Fitting a nanobody to a hydrolase's nonpolar strands

How can a binder cover a greasy surface without stranding the polar groups around it? That is the problem on this alpha/beta hydrolase family protein from Actinomycetes, possibly a single domain of it, where strands rich in leucine and phenylalanine lie beside loops offering backbone hydrogen bonds. All structures and binding effects here are model predictions, not experimental findings.

Target: MQFISEQRLDDGVLERDFTLGETPGTLWTPDSAQPLPLILMAHNNGMSRKQDRLVARARYTAARGYAVASVDAGG

Starting nanobody: QVQLAESGGGLVQPGGSLRLSCSASGGTSSILIMGWYRQAPGKQRELVASIFTGGDPYTNYADSVKGRFTISRDNVEKRVYLEMNNLKPEDTAVYYCNALAALGTYWGQGTQVTVSS

In silico complex, binder last:
Amino acid sequence: MQFISEQRLDDGVLERDFTLGETPGTLWTPDSAQPLPLILMAHNNGMSRKQDRLVARARYTAARGYAVASVDAGG
Amino acid sequence: QVQLAESGGGLVQPGGSLRLSCSASGGTSSILIMGWYRQAPGKQRELVASIFTGGDPYTNYADSVKGRFTISRDNVEKRVYLEMNNLKPEDTAVYYCNALAALGTYWGQGTQVTVSS
Repeated sequence: MQFISEQRLDDGVLERDFTLGETPGTLWTPDSAQPLPLILMAHNNGMSRKQDRLVARARYTAARGYAVASVDAGG
Repeated sequence: QVQLAESGGGLVQPGGSLRLSCSASGGTSSILIMGWYRQAPGKQRELVASIFTGGDPYTNYADSVKGRFTISRDNVEKRVYLEMNNLKPEDTAVYYCNALAALGTYWGQGTQVTVSS
């Protein structure tokens, strides 16, 4: 596993893409060096982890001190 | 810094079983995903299995090991295990523990698994 892209968003949340074999994933973390509880964010089959509603939930959650991960399982 | 240590590799006959273990130390509270990669001589390193170490234990498997290998975790001791059943000669490789953490990614030094009659 390794990060393949990195972007700091307008609210300070760090968005990084990674892969698990062929499965794409994204990690959202706050601007913090503290240990972070992890949340795996589920989405419907056929949806992308990058859909605006999912990204908005991920950013809101990450801003509250969580590491948020989502993967495109089945895609 | 996170440090990973693998154990449990060895020589086994086809159809046999092994259990690999990976222990994490250092800044382990930042670890998000742990997993196993393998590399046979002359081949690219490939994902074998991964598991989220926090939240729901979401798992991923390479197609070649589905139904034969099982990844699991011990979040208290910060360990992951790979139960390998019905081993085949093509499973022969160096197996590496890997961690994706908020600060970066980390690799163990590897443990050799050899499946030979």

Numbering is sequential along each chain, with no antibody scheme. Each replacement is made in the nanobody's current lead, initially the starting sequence.

1. Problem: In CDR3, Ala102 hydrogen-bonds through its backbone to target Arg16. Is Ala102→Ser predicted to favour binding or disfavour it? Solution: Neither, it seems. Serine keeps that bond and adds nothing, probably being too short to reach other partners.

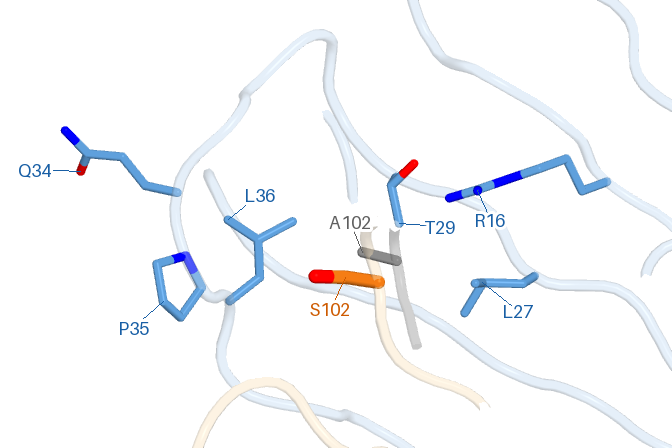
Ala102→Ser near target Arg16, Gln34, Pro35 and Leu36, with the old side chain gray, the new one orange and the target's residues blue. The close-ups each come from a single predicted structure, whose polar contacts are dashed; the description keeps to bonds found in a majority of the models.

2. Problem: Ser29 in CDR1 rests against target Pro35. What does Ser29→Tyr do to predicted affinity? Solution: It leaves it about unchanged. The ring meets only the same proline, while binder Tyr58 loses target Ala73. Extra bulk apparently buys little here.

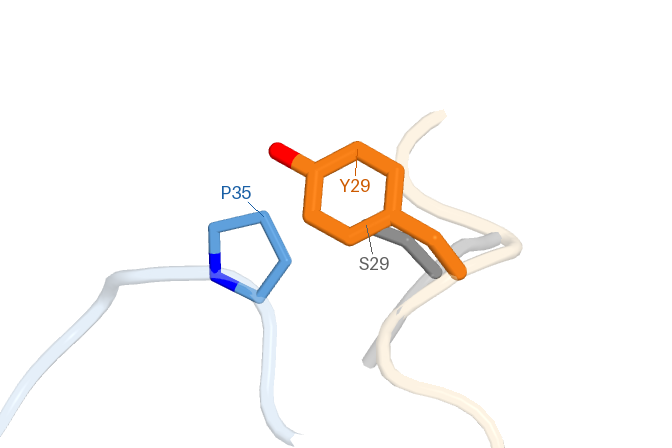
Ser29→Tyr beside target Pro35.

3. Problem: Gly104 in CDR3 just grazes target Phe3. Can the Gly104→Arg variant out-bind the current lead in the model? Solution: No, it falls short. No reliable pose emerges, so any explanation is tentative: the loop may need glycine's flexibility or small size.

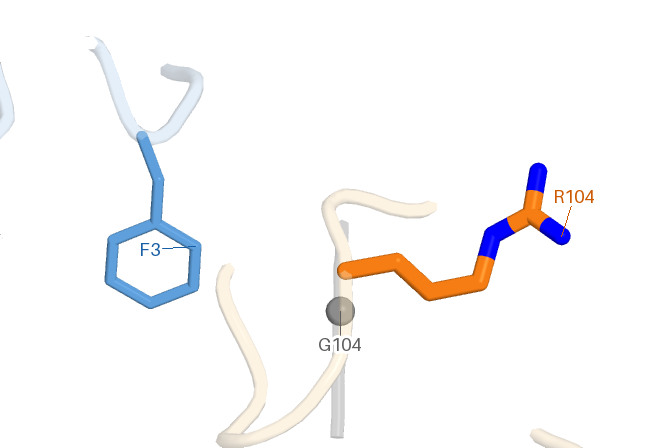
Gly104→Arg laid onto the earlier design's pose, with target Phe3.

4. Problem: Thr105 in CDR3 lies against target Phe3. Would Thr105→Tyr strengthen the modelled grip? Solution: No, it weakens it. The variant cannot be placed with confidence; perhaps the ring is hard to accommodate in this version of the interface.

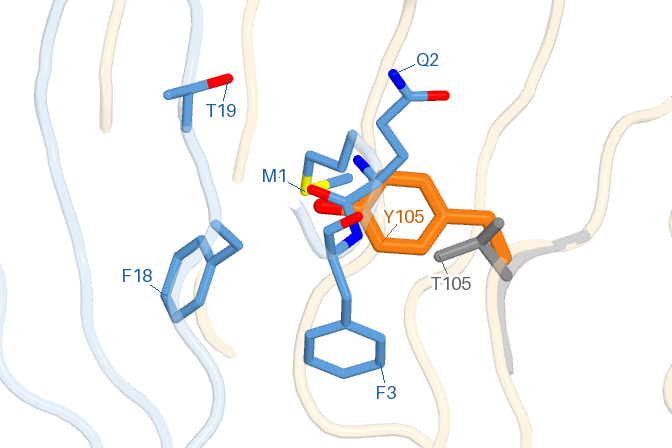
Thr105→Tyr overlaid on the earlier design's pose, near target Met1, Gln2 and Phe3.

5. Problem: Ala102 offers target Arg16 only a backbone bond. Does Ala102→Tyr favour computed binding or disfavour it? Solution: Neither, it seems. Tyrosine keeps that bond, hydrogen-bonds to the backbone of target Gln34 and Leu36, and packs against Pro35 and Leu36. Binder Leu100 also reaches target Gln2. The contacts do not explain why these additions bring no gain.

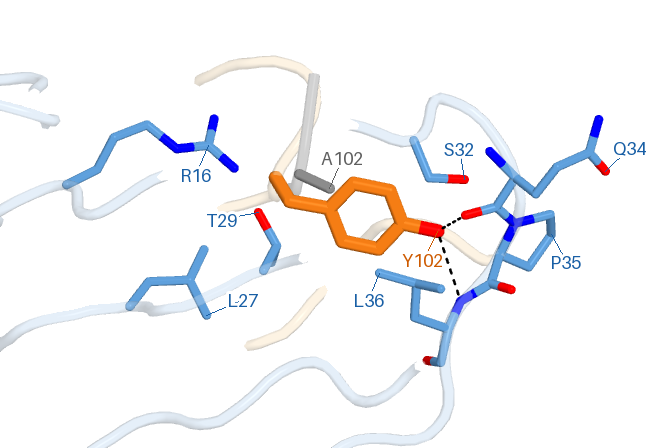
Ala102→Tyr with target Arg16, Gln34, Pro35 and Leu36.

6. Problem: Return to Thr105, on target Phe3, and say what Thr105→Leu does to expected affinity. Solution: It lowers it, and leaves the pose uncertain. A greasier side chain is apparently not enough; threonine's compact shape or hydroxyl may matter.

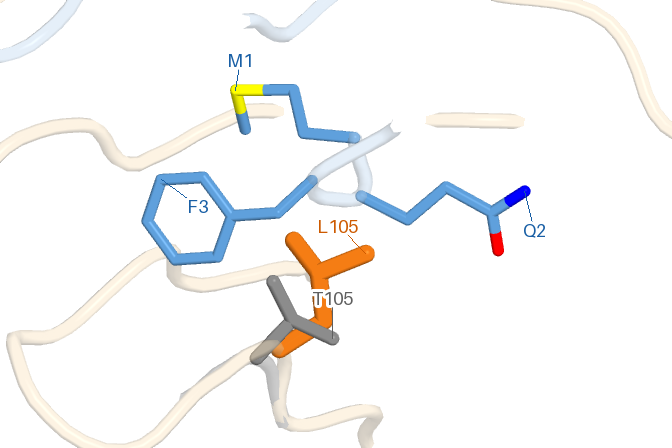
Thr105→Leu superimposed on the earlier design's pose, with target Met1, Gln2 and Phe3.

7. Problem: Leu32 in CDR1 nestles among target Leu27, Leu38 and Ala67. Is the Leu32→Asp variant predicted to out-bind the current lead? Solution: No, it falls short, with no dependable pose. A carboxylate here would probably shed water and find no polar partner in return.

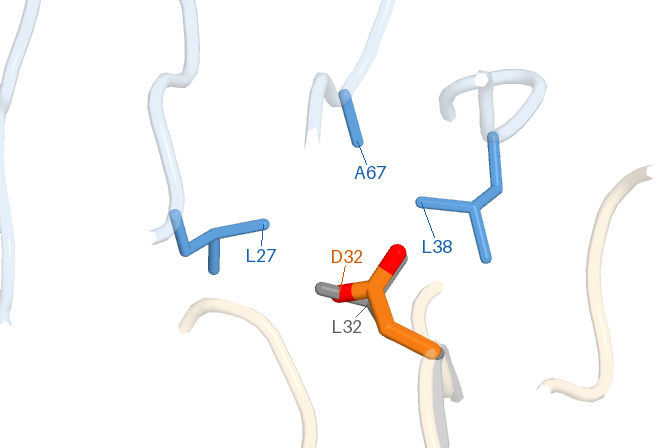
Leu32→Asp laid onto the earlier design's pose, among target Leu27, Leu38 and Ala67.

8. Problem: Tyr58 in CDR2 covers target Leu40, Val71 and Ala73. Would Tyr58→Met strengthen the computed grip? Solution: No, binding stays roughly where it was. Methionine retains only Val71, which suggests that the ring's wider coverage is dispensable.

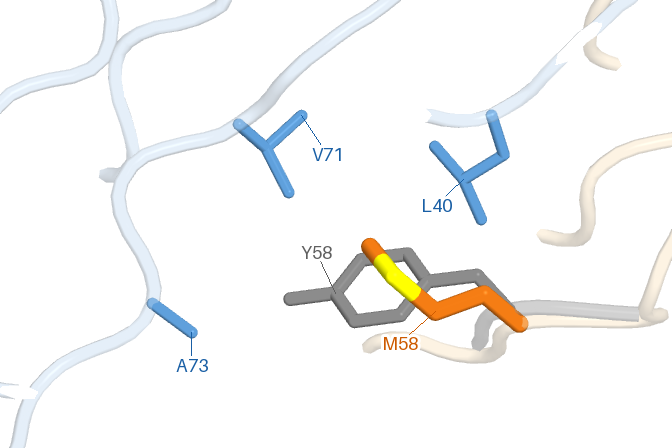
Tyr58→Met with target Leu40, Val71 and Ala73.

9. Problem: Ser50 in CDR2 only brushes target Leu20. Does Ser50→Pro favour predicted binding or disfavour it? Solution: It favours it greatly, and this variant becomes the current lead. Proline packs against Leu20, framework Tyr37 gains a hydrogen bond to the backbone of target Gly21, and binder Thr105 reaches target Met1. Meanwhile binder Ile33 leaves Leu20, and Tyr58 leaves Ala73. A rigid, nonpolar ring plausibly suits the leucine better than a hydroxyl and helps reseat the binder.

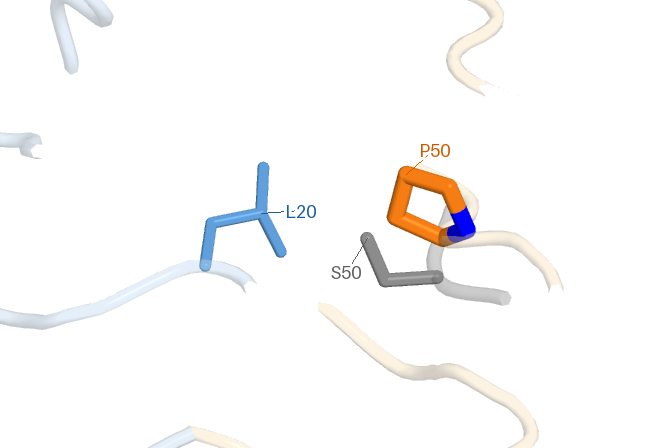
Ser50→Pro beside target Leu20.

10. Problem: Binder Leu32 still sits on target Leu27, Leu38 and Ala67. What does Leu32→Ser do to modelled affinity? Solution: It lowers it. Serine keeps only Leu38. Although binder Phe52 picks up target Leu20, Tyr37 loses its Gly21 bond and Asp56 slips off target Leu40. Taken with aspartate, this suggests the patch needs a sizeable nonpolar side chain.

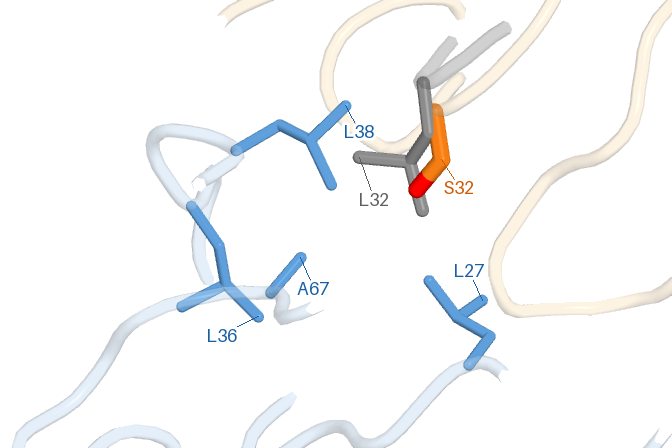
Leu32→Ser with target Leu27, Leu36, Leu38 and Ala67.

11. Problem: Gly54 in CDR2 hardly meets target Leu38. Can the Gly54→Thr variant out-bind the current lead in the prediction? Solution: No, it ties. Threonine packs against Leu38, but binder Tyr58 loses target Leu40, and these shifts may cancel.

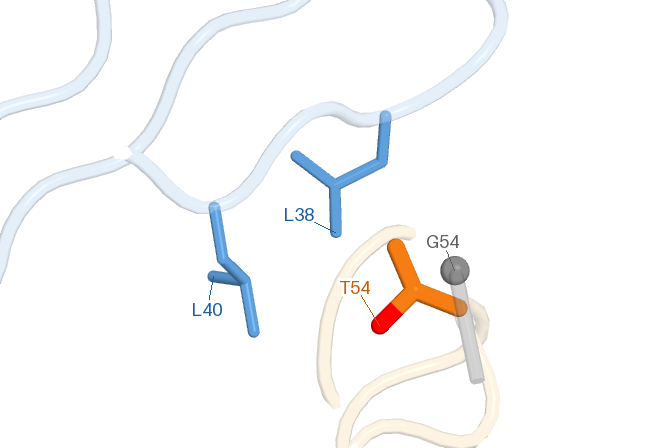
Gly54→Thr near target Leu38 and Leu40.

12. Problem: Ala102 still makes just its backbone bond to target Arg16. Would Ala102→Gln be expected to strengthen the grip? Solution: Yes, it strengthens binding, and the replacement joins Pro50 in the current lead. Glutamine keeps the Arg16 bond, hydrogen-bonds to the backbone of target Gln34 and Leu36, and lies against Pro35 and Leu36. Tyrosine reached the same partners without benefit, so a flexible amide may fit this loop more comfortably. However, tyrosine was tried before Pro50 was present, which clouds the comparison.

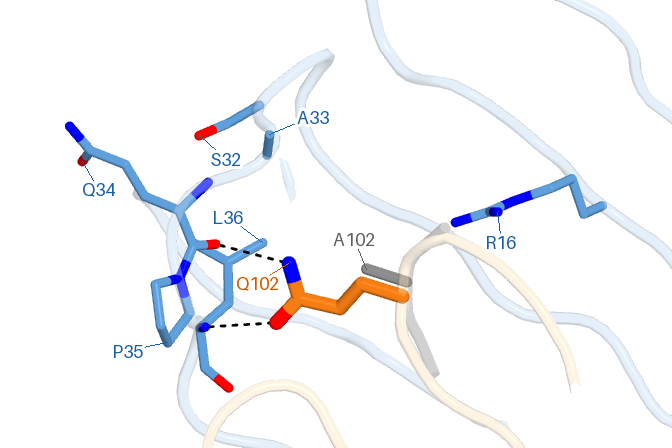
Ala102→Gln with target Arg16, Gln34, Pro35 and Leu36.

13. Problem: Gly55 in CDR2 has no lasting contact with the target. Is Gly55→Ser predicted to favour binding or disfavour it? Solution: Neither, it seems. Serine merely skims target Leu40, probably too lightly to matter.

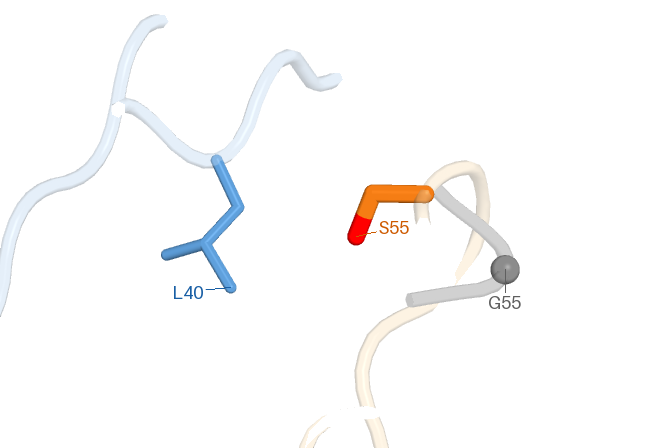
Gly55→Ser near target Leu40.

14. Problem: Thr105 now touches target Met1, Gln2 and Phe3. What does Thr105→Tyr do to computed affinity in this setting? Solution: It leaves it about unchanged. Tyrosine keeps only Gln2, which binder Leu100 now also touches. The same replacement hurt earlier, so the lead carrying Pro50 and Gln102 may be more forgiving. Thr105 stays.

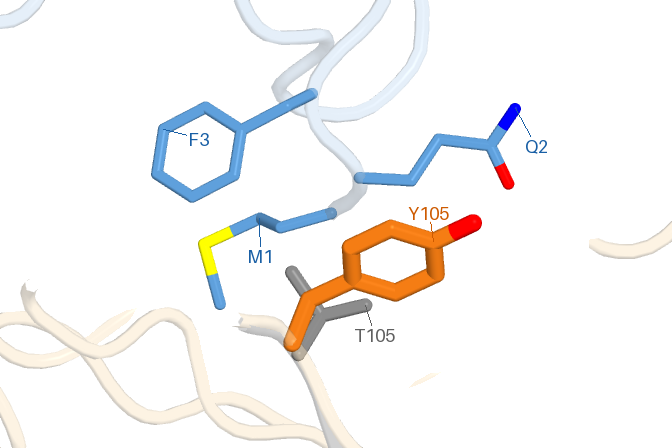
Thr105→Tyr with target Met1, Gln2 and Phe3.

15. Problem: Ala101 in CDR3 makes glancing contact with target Phe3. Can the Ala101→Pro variant out-bind the current lead in the model? Solution: No, it falls far short. Proline has no steady hold on the target, binder Thr105 loses target Met1 and Phe3, and Tyr37 loses its Gly21 bond. A new bond from Gln102 to the backbone of target Ser32 does not compensate. Proline's constrained backbone probably distorts CDR3.

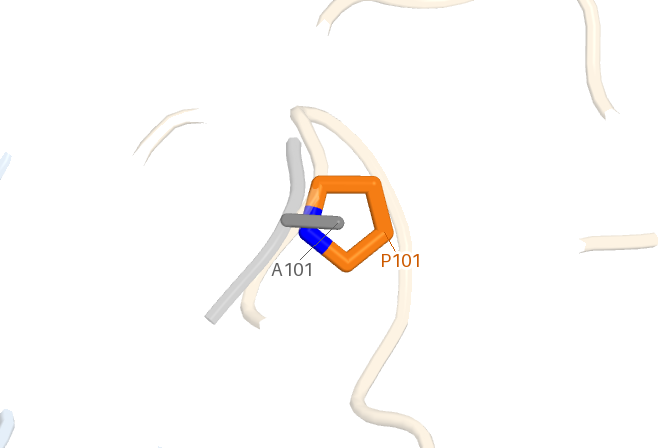
Ala101→Pro, with no target residue close enough to be drawn.

16. Problem: Leu103 in CDR3 grazes target Arg16. Would Leu103→Arg strengthen the predicted grip? Solution: Yes, it strengthens binding, and this variant becomes the current lead. Arginine also only grazes Arg16, so the contacts do not explain the gain. Possibly a charged side chain suits a position that the target hardly covers.

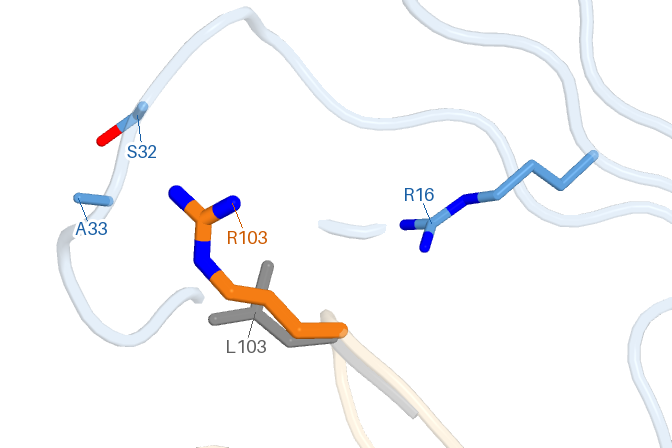
Leu103→Arg near target Arg16, Ser32 and Ala33.

17. Problem: Leu100 in CDR3 packs against target Met1, Phe3 and Phe18. Does Leu100→Ile favour modelled binding or disfavour it? Solution: It disfavours it greatly. Isoleucine touches the same residues, so the contacts give no explanation. Branching nearer the backbone may spoil the fit or strain the loop.

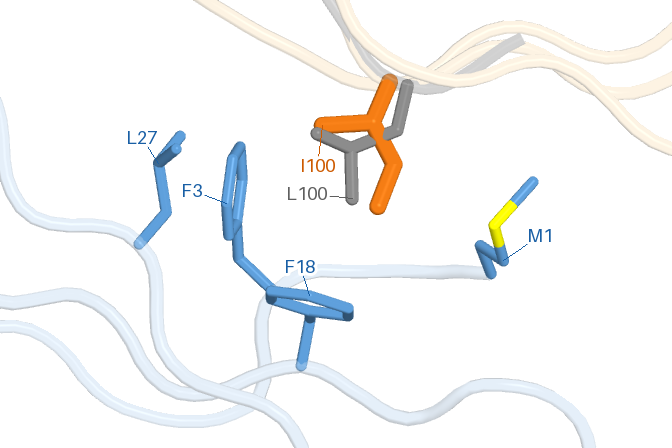
Leu100→Ile with target Met1, Phe3, Phe18 and Leu27.

The best design overall carries Ser50→Pro/Ala102→Gln/Leu103→Arg. It is predicted to bind far better than the starting nanobody, with moderate confidence in the modelled interface.

Final nanobody: QVQLAESGGGLVQPGGSLRLSCSASGGTSSILIMGWYRQAPGKQRELVAPIFTGGDPYTNYADSVKGRFTISRDNVEKRVYLEMNNLKPEDTAVYYCNALAQRGTYWGQGTQVTVSS

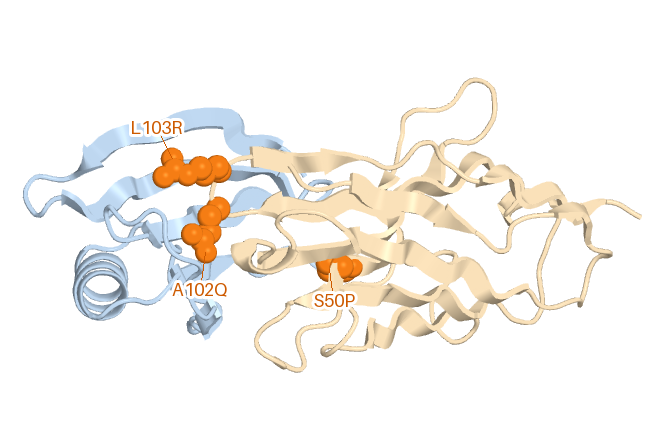
The whole final complex, with the target pale blue, the binder pale orange and the side chains that differ from the start as orange spheres.

What, then, does this target want? The predictions favour nonpolar cover for its strands: binder Leu32 on target Leu27, Leu38 and Ala67, Pro50 on Leu20, and Leu100 on Met1, Phe3 and Phe18. Binder Ile33, Leu47 and Phe52 extend that cover, though they were never varied. Hydrogen bonds go largely to the target's backbone, from binder Tyr37, Asn98 and Thr105 to Met1, from Tyr37 to Gly21, and from Gln102 to Gln34 and Leu36.

In CDR3, the predictions favour a long, flexible amide at 102 and arginine over leucine at 103, while nothing tried improves on Ala101, Gly104 or Thr105. Binder positions 29, 54, 55 and 58 tolerate the replacements tried without gain. The predictions argue against small polar or acidic residues at 32, isoleucine at 100, proline at 101, arginine at 104 and, depending on the rest of the design, larger side chains at 105.